# A nanobody on the helices of a tetratricopeptide repeat protein

The surface this nanobody covers is a patch of helices and connecting loops on a tetratricopeptide repeat protein from Cyanophyceae. It presents histidines, an exposed tyrosine and side chains of both charges. Every structure and every statement about binding here comes from computation, not from experiment.

Target sequence: MYNDRGLAQFNLQNYEGAIADFSLAIRLNANDARAYYNRGCACQKHGDEHNAIHDFTQSLRLNPVNVAAYVNRGLARYQLGYQQAAIADLQQAAQGYLHQGETAACHKLLKLLQIQRDTTEWQIASIDA

Starting nanobody: QVQLQESGGGLVQPGGSLRLSCAASGSIADALQVGWYRQAPGKQREPVAISELTGETDYAEPVKGRFTISRDNAQNKVYLQMNSLKPEDTAVYYCWLLNPETRKISWGQGTQVTVSS

Predicted structure:
Amino acid sequence: MYNDRGLAQFNLQNYEGAIADFSLAIRLNANDARAYYNRGCACQKHGDEHNAIHDFTQSLRLNPVNVAAYVNRGLARYQLGYQQAAIADLQQAAQGYLHQGETAACHKLLKLLQIQRDTTEWQIASIDA
Amino acid sequence: QVQLQESGGGLVQPGGSLRLSCAASGSIADALQVGWYRQAPGKQREPVAISELTGETDYAEPVKGRFTISRDNAQNKVYLQMNSLKPEDTAVYYCWLLNPETRKISWGQGTQVTVSS
Repeated sequence: MYNDRGLAQFNLQNYEGAIADFSLAIRLNANDARAYYNRGCACQKHGDEHNAIHDFTQSLRLNPVNVAAYVNRGLARYQLGYQQAAIADLQQAAQGYLHQGETAACHKLLKLLQIQRDTTEWQIASIDA
Repeated sequence: QVQLQESGGGLVQPGGSLRLSCAASGSIADALQVGWYRQAPGKQREPVAISELTGETDYAEPVKGRFTISRDNAQNKVYLQMNSLKPEDTAVYYCWLLNPETRKISWGQGTQVTVSS
């Protein structure tokens, strides 16, 4: 219920209202990885990168294979100036995309990572097999 | 409401070290994040270091490898060990935490660090 209303508020660009609804969803079920992920997205759109990072971290604790959470947390970390943590998140996301068969998305992330680090081949070689 | 008070700033020569301390008026164990920002004269406040609730840490590029954030939850203190200081590190340093109840950042008063010959 609150997740659906929060998504509607998000789609209307009412990010404060979306955050409030997702917070209610979390209060009703503190193990709701989706609600944490959605609140993180709303925080990020609202410009609150600190809360976004926290929410994506909680979502990943509950659902460690959510590639989108790694992407978005990496972007939030990059926005705050924490490049090494951002790179680590994007590396996890690239690995996740490849594991899911999303080769185009994986290659796009790997190109971005090569600007930051050109020796991350150990993940690429393992996946290309 | 947690109050934050920094100490340990001062004048130091290039290449020197300082350890900043941030005393919290309450528990920091549940803080969603703790960290340090700095503001040099005429510049915007910029990130320095962050420690997540999980214990993970990260640093802004200009200070990586030279600065270390740590916390002592038993004493409700956050630290910033600053080594190999450079004149460009001159700034007011602010301790901060992300409050778990309000989800807002609480700021300290700031402590001046001056790196000069």

Numbering runs sequentially along each chain and follows no antibody scheme. At the start, binder Q33, Y37, W96, L98 and I105 surround target H50, while binder P47, I50 and D58 lie against target Y82. Each trial makes one binder mutation in the reference, meaning the best design so far, and only a mutation that ranks higher is carried forward.

## The binding loops around target H50, H54 and R77

Trial 1 makes E52->V in CDR2, where the glutamate only grazes target I53 and R77. Predicted binding is far weaker. The variant cannot be placed reliably on the target, and such light starting contacts do not explain so large a loss.

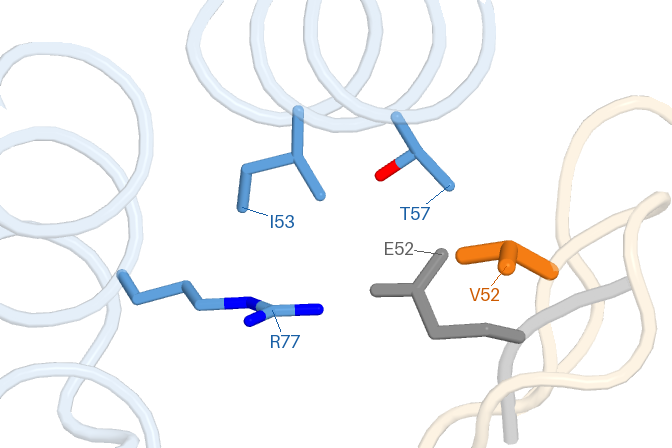
E52->V near target I53, T57 and R77, with the old side chain in gray, the new one in orange and target residues in blue. Each close-up shows one of several predicted models, with close polar atoms joined by dashes; the discussion ignores those that don't recur across predictions.

Trial 2 makes L32->I in CDR1, changing a leucine that rests against target H54. The design ranks lower. Isoleucine still touches that histidine, so the contacts offer no clear cause, though branching closer to the backbone may fit less comfortably.

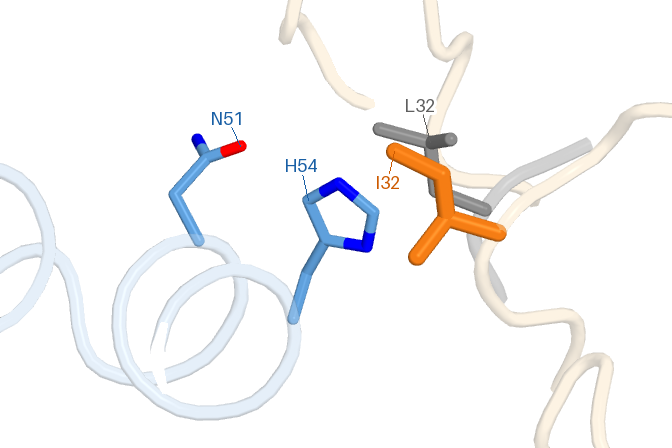
L32->I beside target N51 and H54.

In trial 3, I105->V shortens a CDR3 side chain that leans on target H50. This variant ranks far lower, and no dependable bound arrangement emerges. Valine is also hydrophobic but has one carbon fewer, which suggests that reach matters beside this histidine.

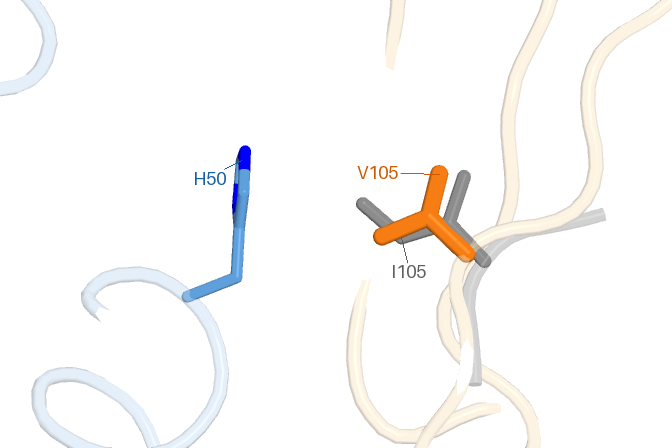
I105->V next to target H50.

Trial 4 makes E56->P in CDR2, replacing a glutamate that forms a salt bridge with target R77. Predicted binding is stronger, and this design becomes the reference. Proline rests against target R77, while binder K64 loses contact with target Q84. An exposed salt bridge often contributes little because water competes for both charges, and proline may offer more by stiffening the loop.

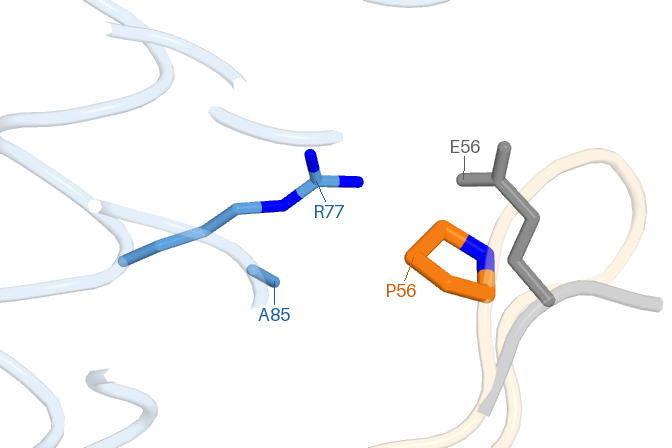
E56->P with target R77 and A85.

## Target Y82 and the charged flanks

Trial 5, I50->D, puts a charge where a CDR2 isoleucine meets target Y82. The result ranks lower than the reference. Aspartate keeps that contact and adds a hydrogen bond to target H50. Binder E52 moves from target R77 to H54 and T57, binder P56 leaves target R77, and binder D58 loses its bond to the backbone of target A85. The new hydrogen bond probably cannot repay the cost of partly burying a charge.

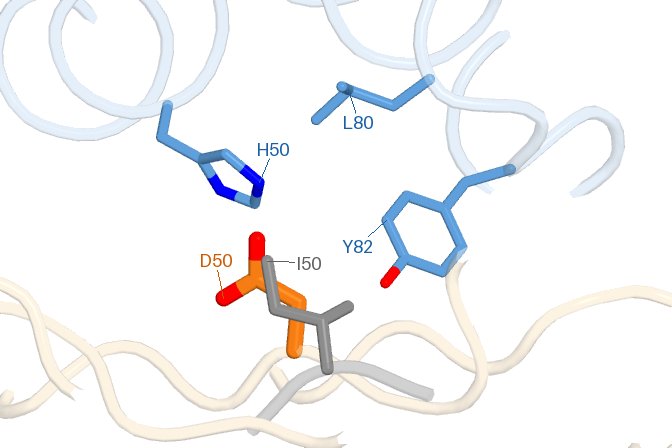
I50->D among target H50, L80 and Y82.

Trial 6 makes R103->S in CDR3. The arginine forms a salt bridge with target D55, lies against target N51 and the like-charged R39, and bonds to N51 through its own backbone. Predicted binding is weaker. Only the backbone bond survives, so the salt bridge and packing appear to outweigh any repulsion between the arginines.

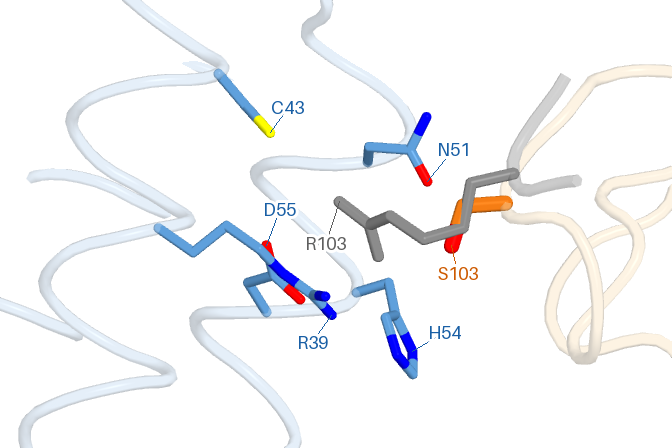
R103->S facing target R39, N51 and D55.

Trial 7 makes E52->W at a glutamate that, in the current reference, pairs with the charge of target R77. The design ranks far lower. Modelling finds no convincing complex, perhaps because a bulky, uncharged ring cannot replace the polar interactions of a carboxylate.

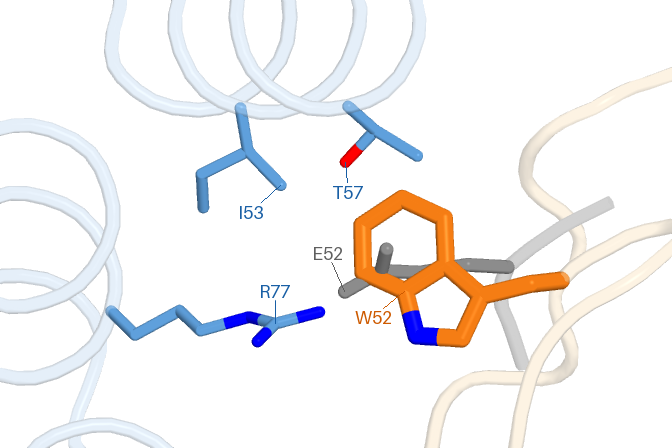
E52->W near target I53, T57 and R77.

Trial 8 makes I50->M, again changing the isoleucine against target Y82. Predicted binding is stronger, and the mutation joins P56 in the reference. Methionine touches both target Y82 and I53, and binder P47 gains contact with target G81. Binder E52 trades target R77 for H54, and binder P56 and D58 lose the same contacts as in trial 5. Since aspartate causes similar shifts, the likelier source of the gain is a flexible, nonpolar chain long enough to reach target I53.

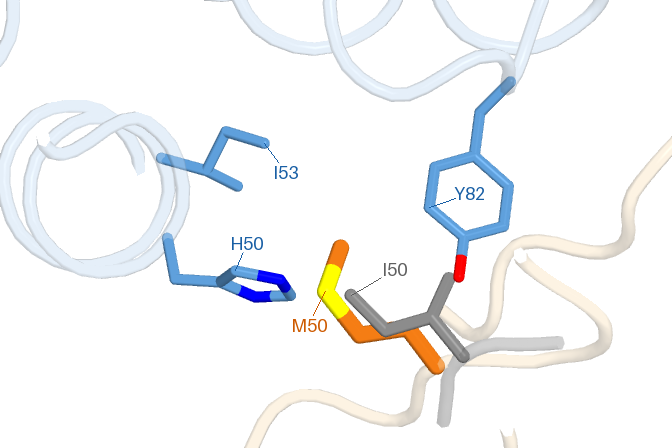
I50->M among target H50, I53 and Y82.

## Along the target helix from H50 to Q58

In trial 9, Q33->M replaces a CDR1 glutamine that sits against target H50 and hydrogen bonds to both its side chain and its backbone. The variant ranks lower. Methionine touches target H50 and I53 but makes neither bond. Elsewhere, the backbone of binder A49 bonds to target Y82, and binder E52 switches from target H54 to T57. Extra nonpolar contact seems a poor exchange for a well-placed amide.

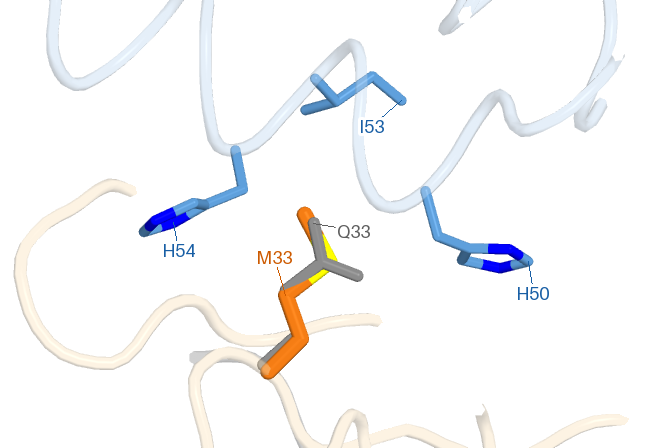
Q33->M beside target H50, I53 and H54.

Trial 10 makes A31->D at a CDR1 alanine with no lasting contact on the target. Predicted binding weakens. Aspartate only brushes target H54 and Q58. Binder P56 and D58 gain contact with target R77, and binder R103 with target I19, but binder L32, P47 and R103 lose target H54, G81 and R39, respectively. The added charge may nudge the whole binder into a poorer fit.

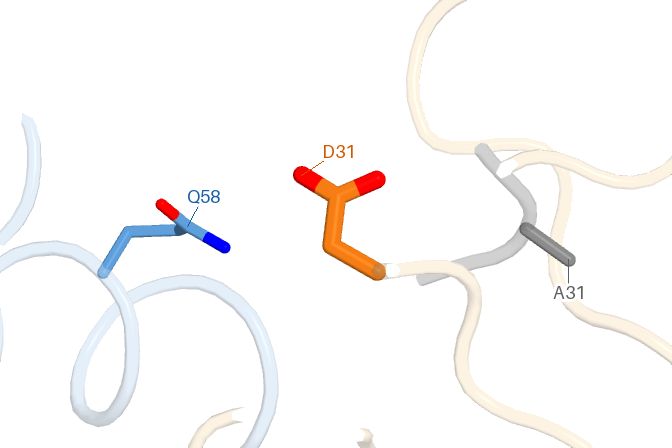
A31->D near target Q58, with the old binder superimposed on the new pose.

Trial 11 applies E52->V to the current reference, where the glutamate lies against target H54 and hydrogen bonds to it. It ranks far lower. Valine touches target T57 and leaves the histidine. Nonpolar replacements have now done badly in different references, suggesting that this position needs polar or acidic character even though its partner varies.

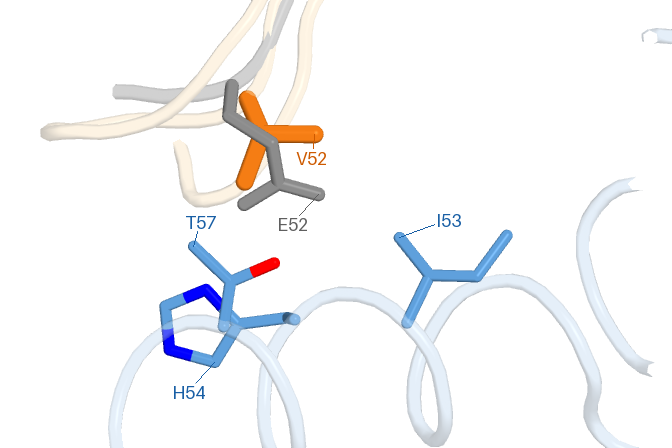
E52->V with target I53, H54 and T57.

Trial 12, L98->D, changes a CDR3 leucine nestled against target N51. Predicted binding is much weaker, and the binder has no trustworthy placement. A short, charged side chain probably prefers water to the close packing that leucine provides.

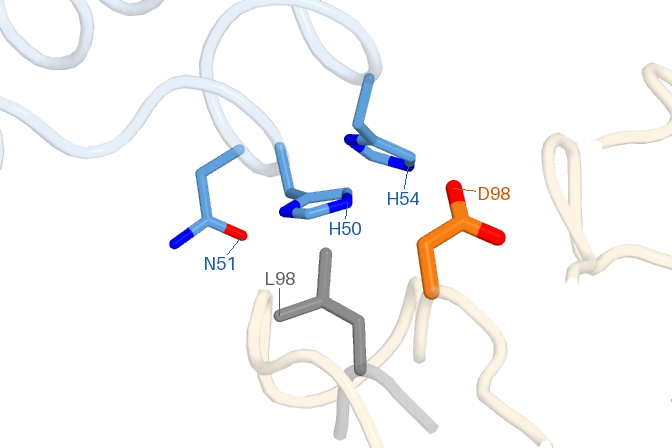
L98->D near target H50, N51 and H54.

Trial 13 makes T54->N in CDR2, where the threonine hydrogen bonds to target Q58. The design ranks higher and becomes the reference. Asparagine has no persistent partner on the target, so the contacts do not explain the gain. An effect on loop shape is one possibility.

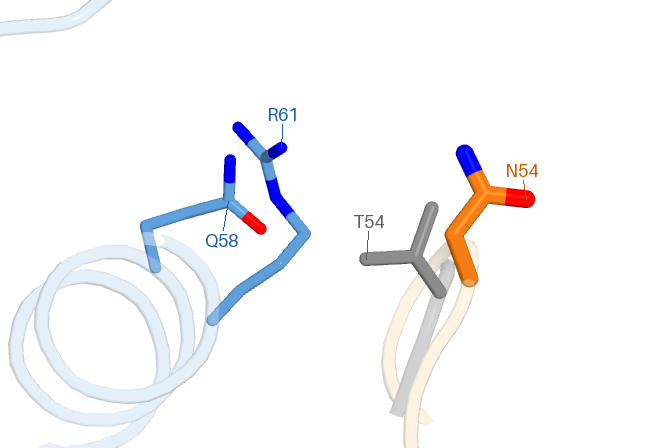
T54->N near target Q58 and R61.

## Packing around target H50, I53 and Y82

Trial 14 makes M50->I, restoring the starting residue where methionine spans target I53 and Y82. Predicted binding is weaker, so methionine stays. Isoleucine keeps only target Y82, binder P47 loses target G81, and binder E52 returns from target H54 to R77. Binder D58 gains contacts with target Q84, apparently without making up the loss. This reversal supports the idea that the longer chain fills the site better.

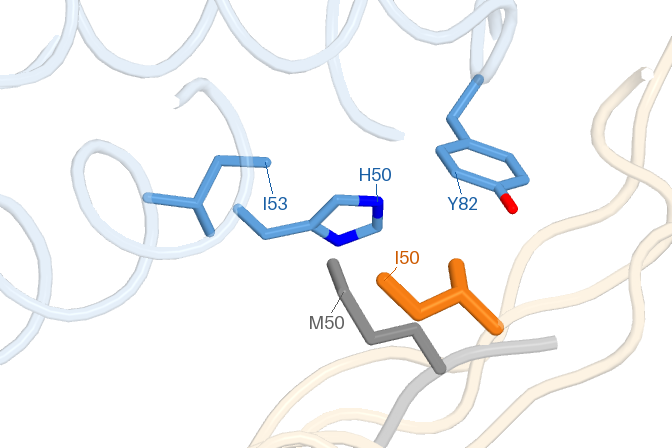
M50->I among target H50, I53 and Y82.

Trial 15 makes W96->S, replacing a CDR3 tryptophan that lies against target H50. The variant ranks far lower. Serine holds no consistent contact with the target, and removing the large ring probably leaves a gap beside the histidine.

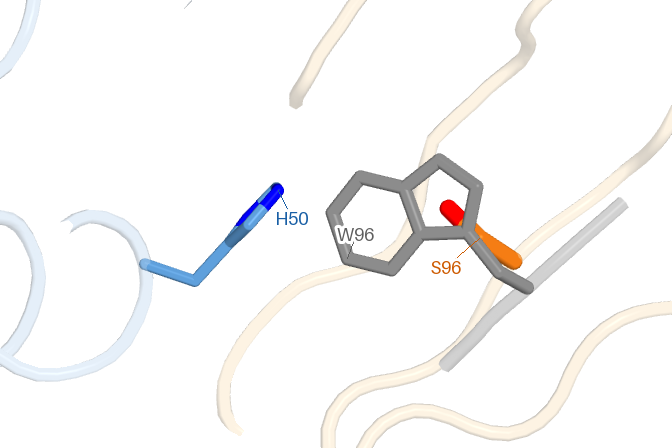
W96->S next to target H50.

## The interface as a whole

The best design is the reference from trial 13, carrying I50->M, T54->N and E56->P. It ranks far higher than the starting nanobody, and its interface is predicted with confidence.

Final nanobody: QVQLQESGGGLVQPGGSLRLSCAASGSIADALQVGWYRQAPGKQREPVAMSELNGPTDYAEPVKGRFTISRDNAQNKVYLQMNSLKPEDTAVYYCWLLNPETRKISWGQGTQVTVSS

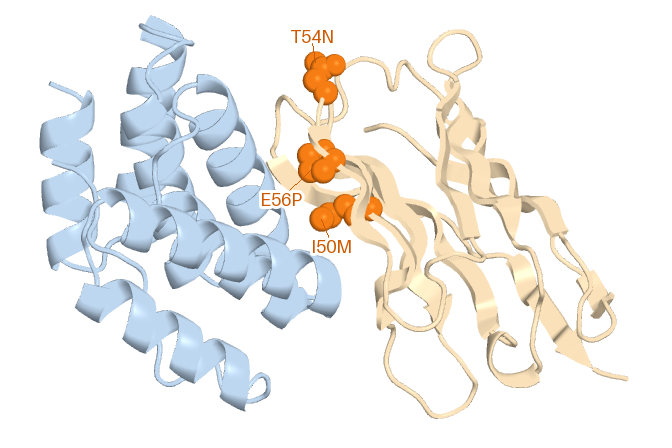
The final complex, with the target in pale blue, the binder in pale orange and the side chains that differ from the start as orange spheres.

The predictions favor a binder that closely surrounds target H50 and N51. That calls for a hydrogen-bonding amide at binder Q33, a large aromatic ring at W96, and full-sized hydrophobic side chains at L98 and I105. Beside them, binder R103 supplies a long, positive side chain that reaches target D55, and leucine is preferred to isoleucine at binder position 32.

In CDR2, the predictions favor methionine at position 50 to span target I53 and Y82, and glutamate at 52 within reach of target H54 or R77. Asparagine at binder position 54 and proline at 56 also help, although neither keeps a steady target contact in the final model. The changes to avoid are aspartate at binder positions 31, 50 or 98, nonpolar replacements for binder Q33 or E52, and smaller side chains at binder positions 96, 103 or 105.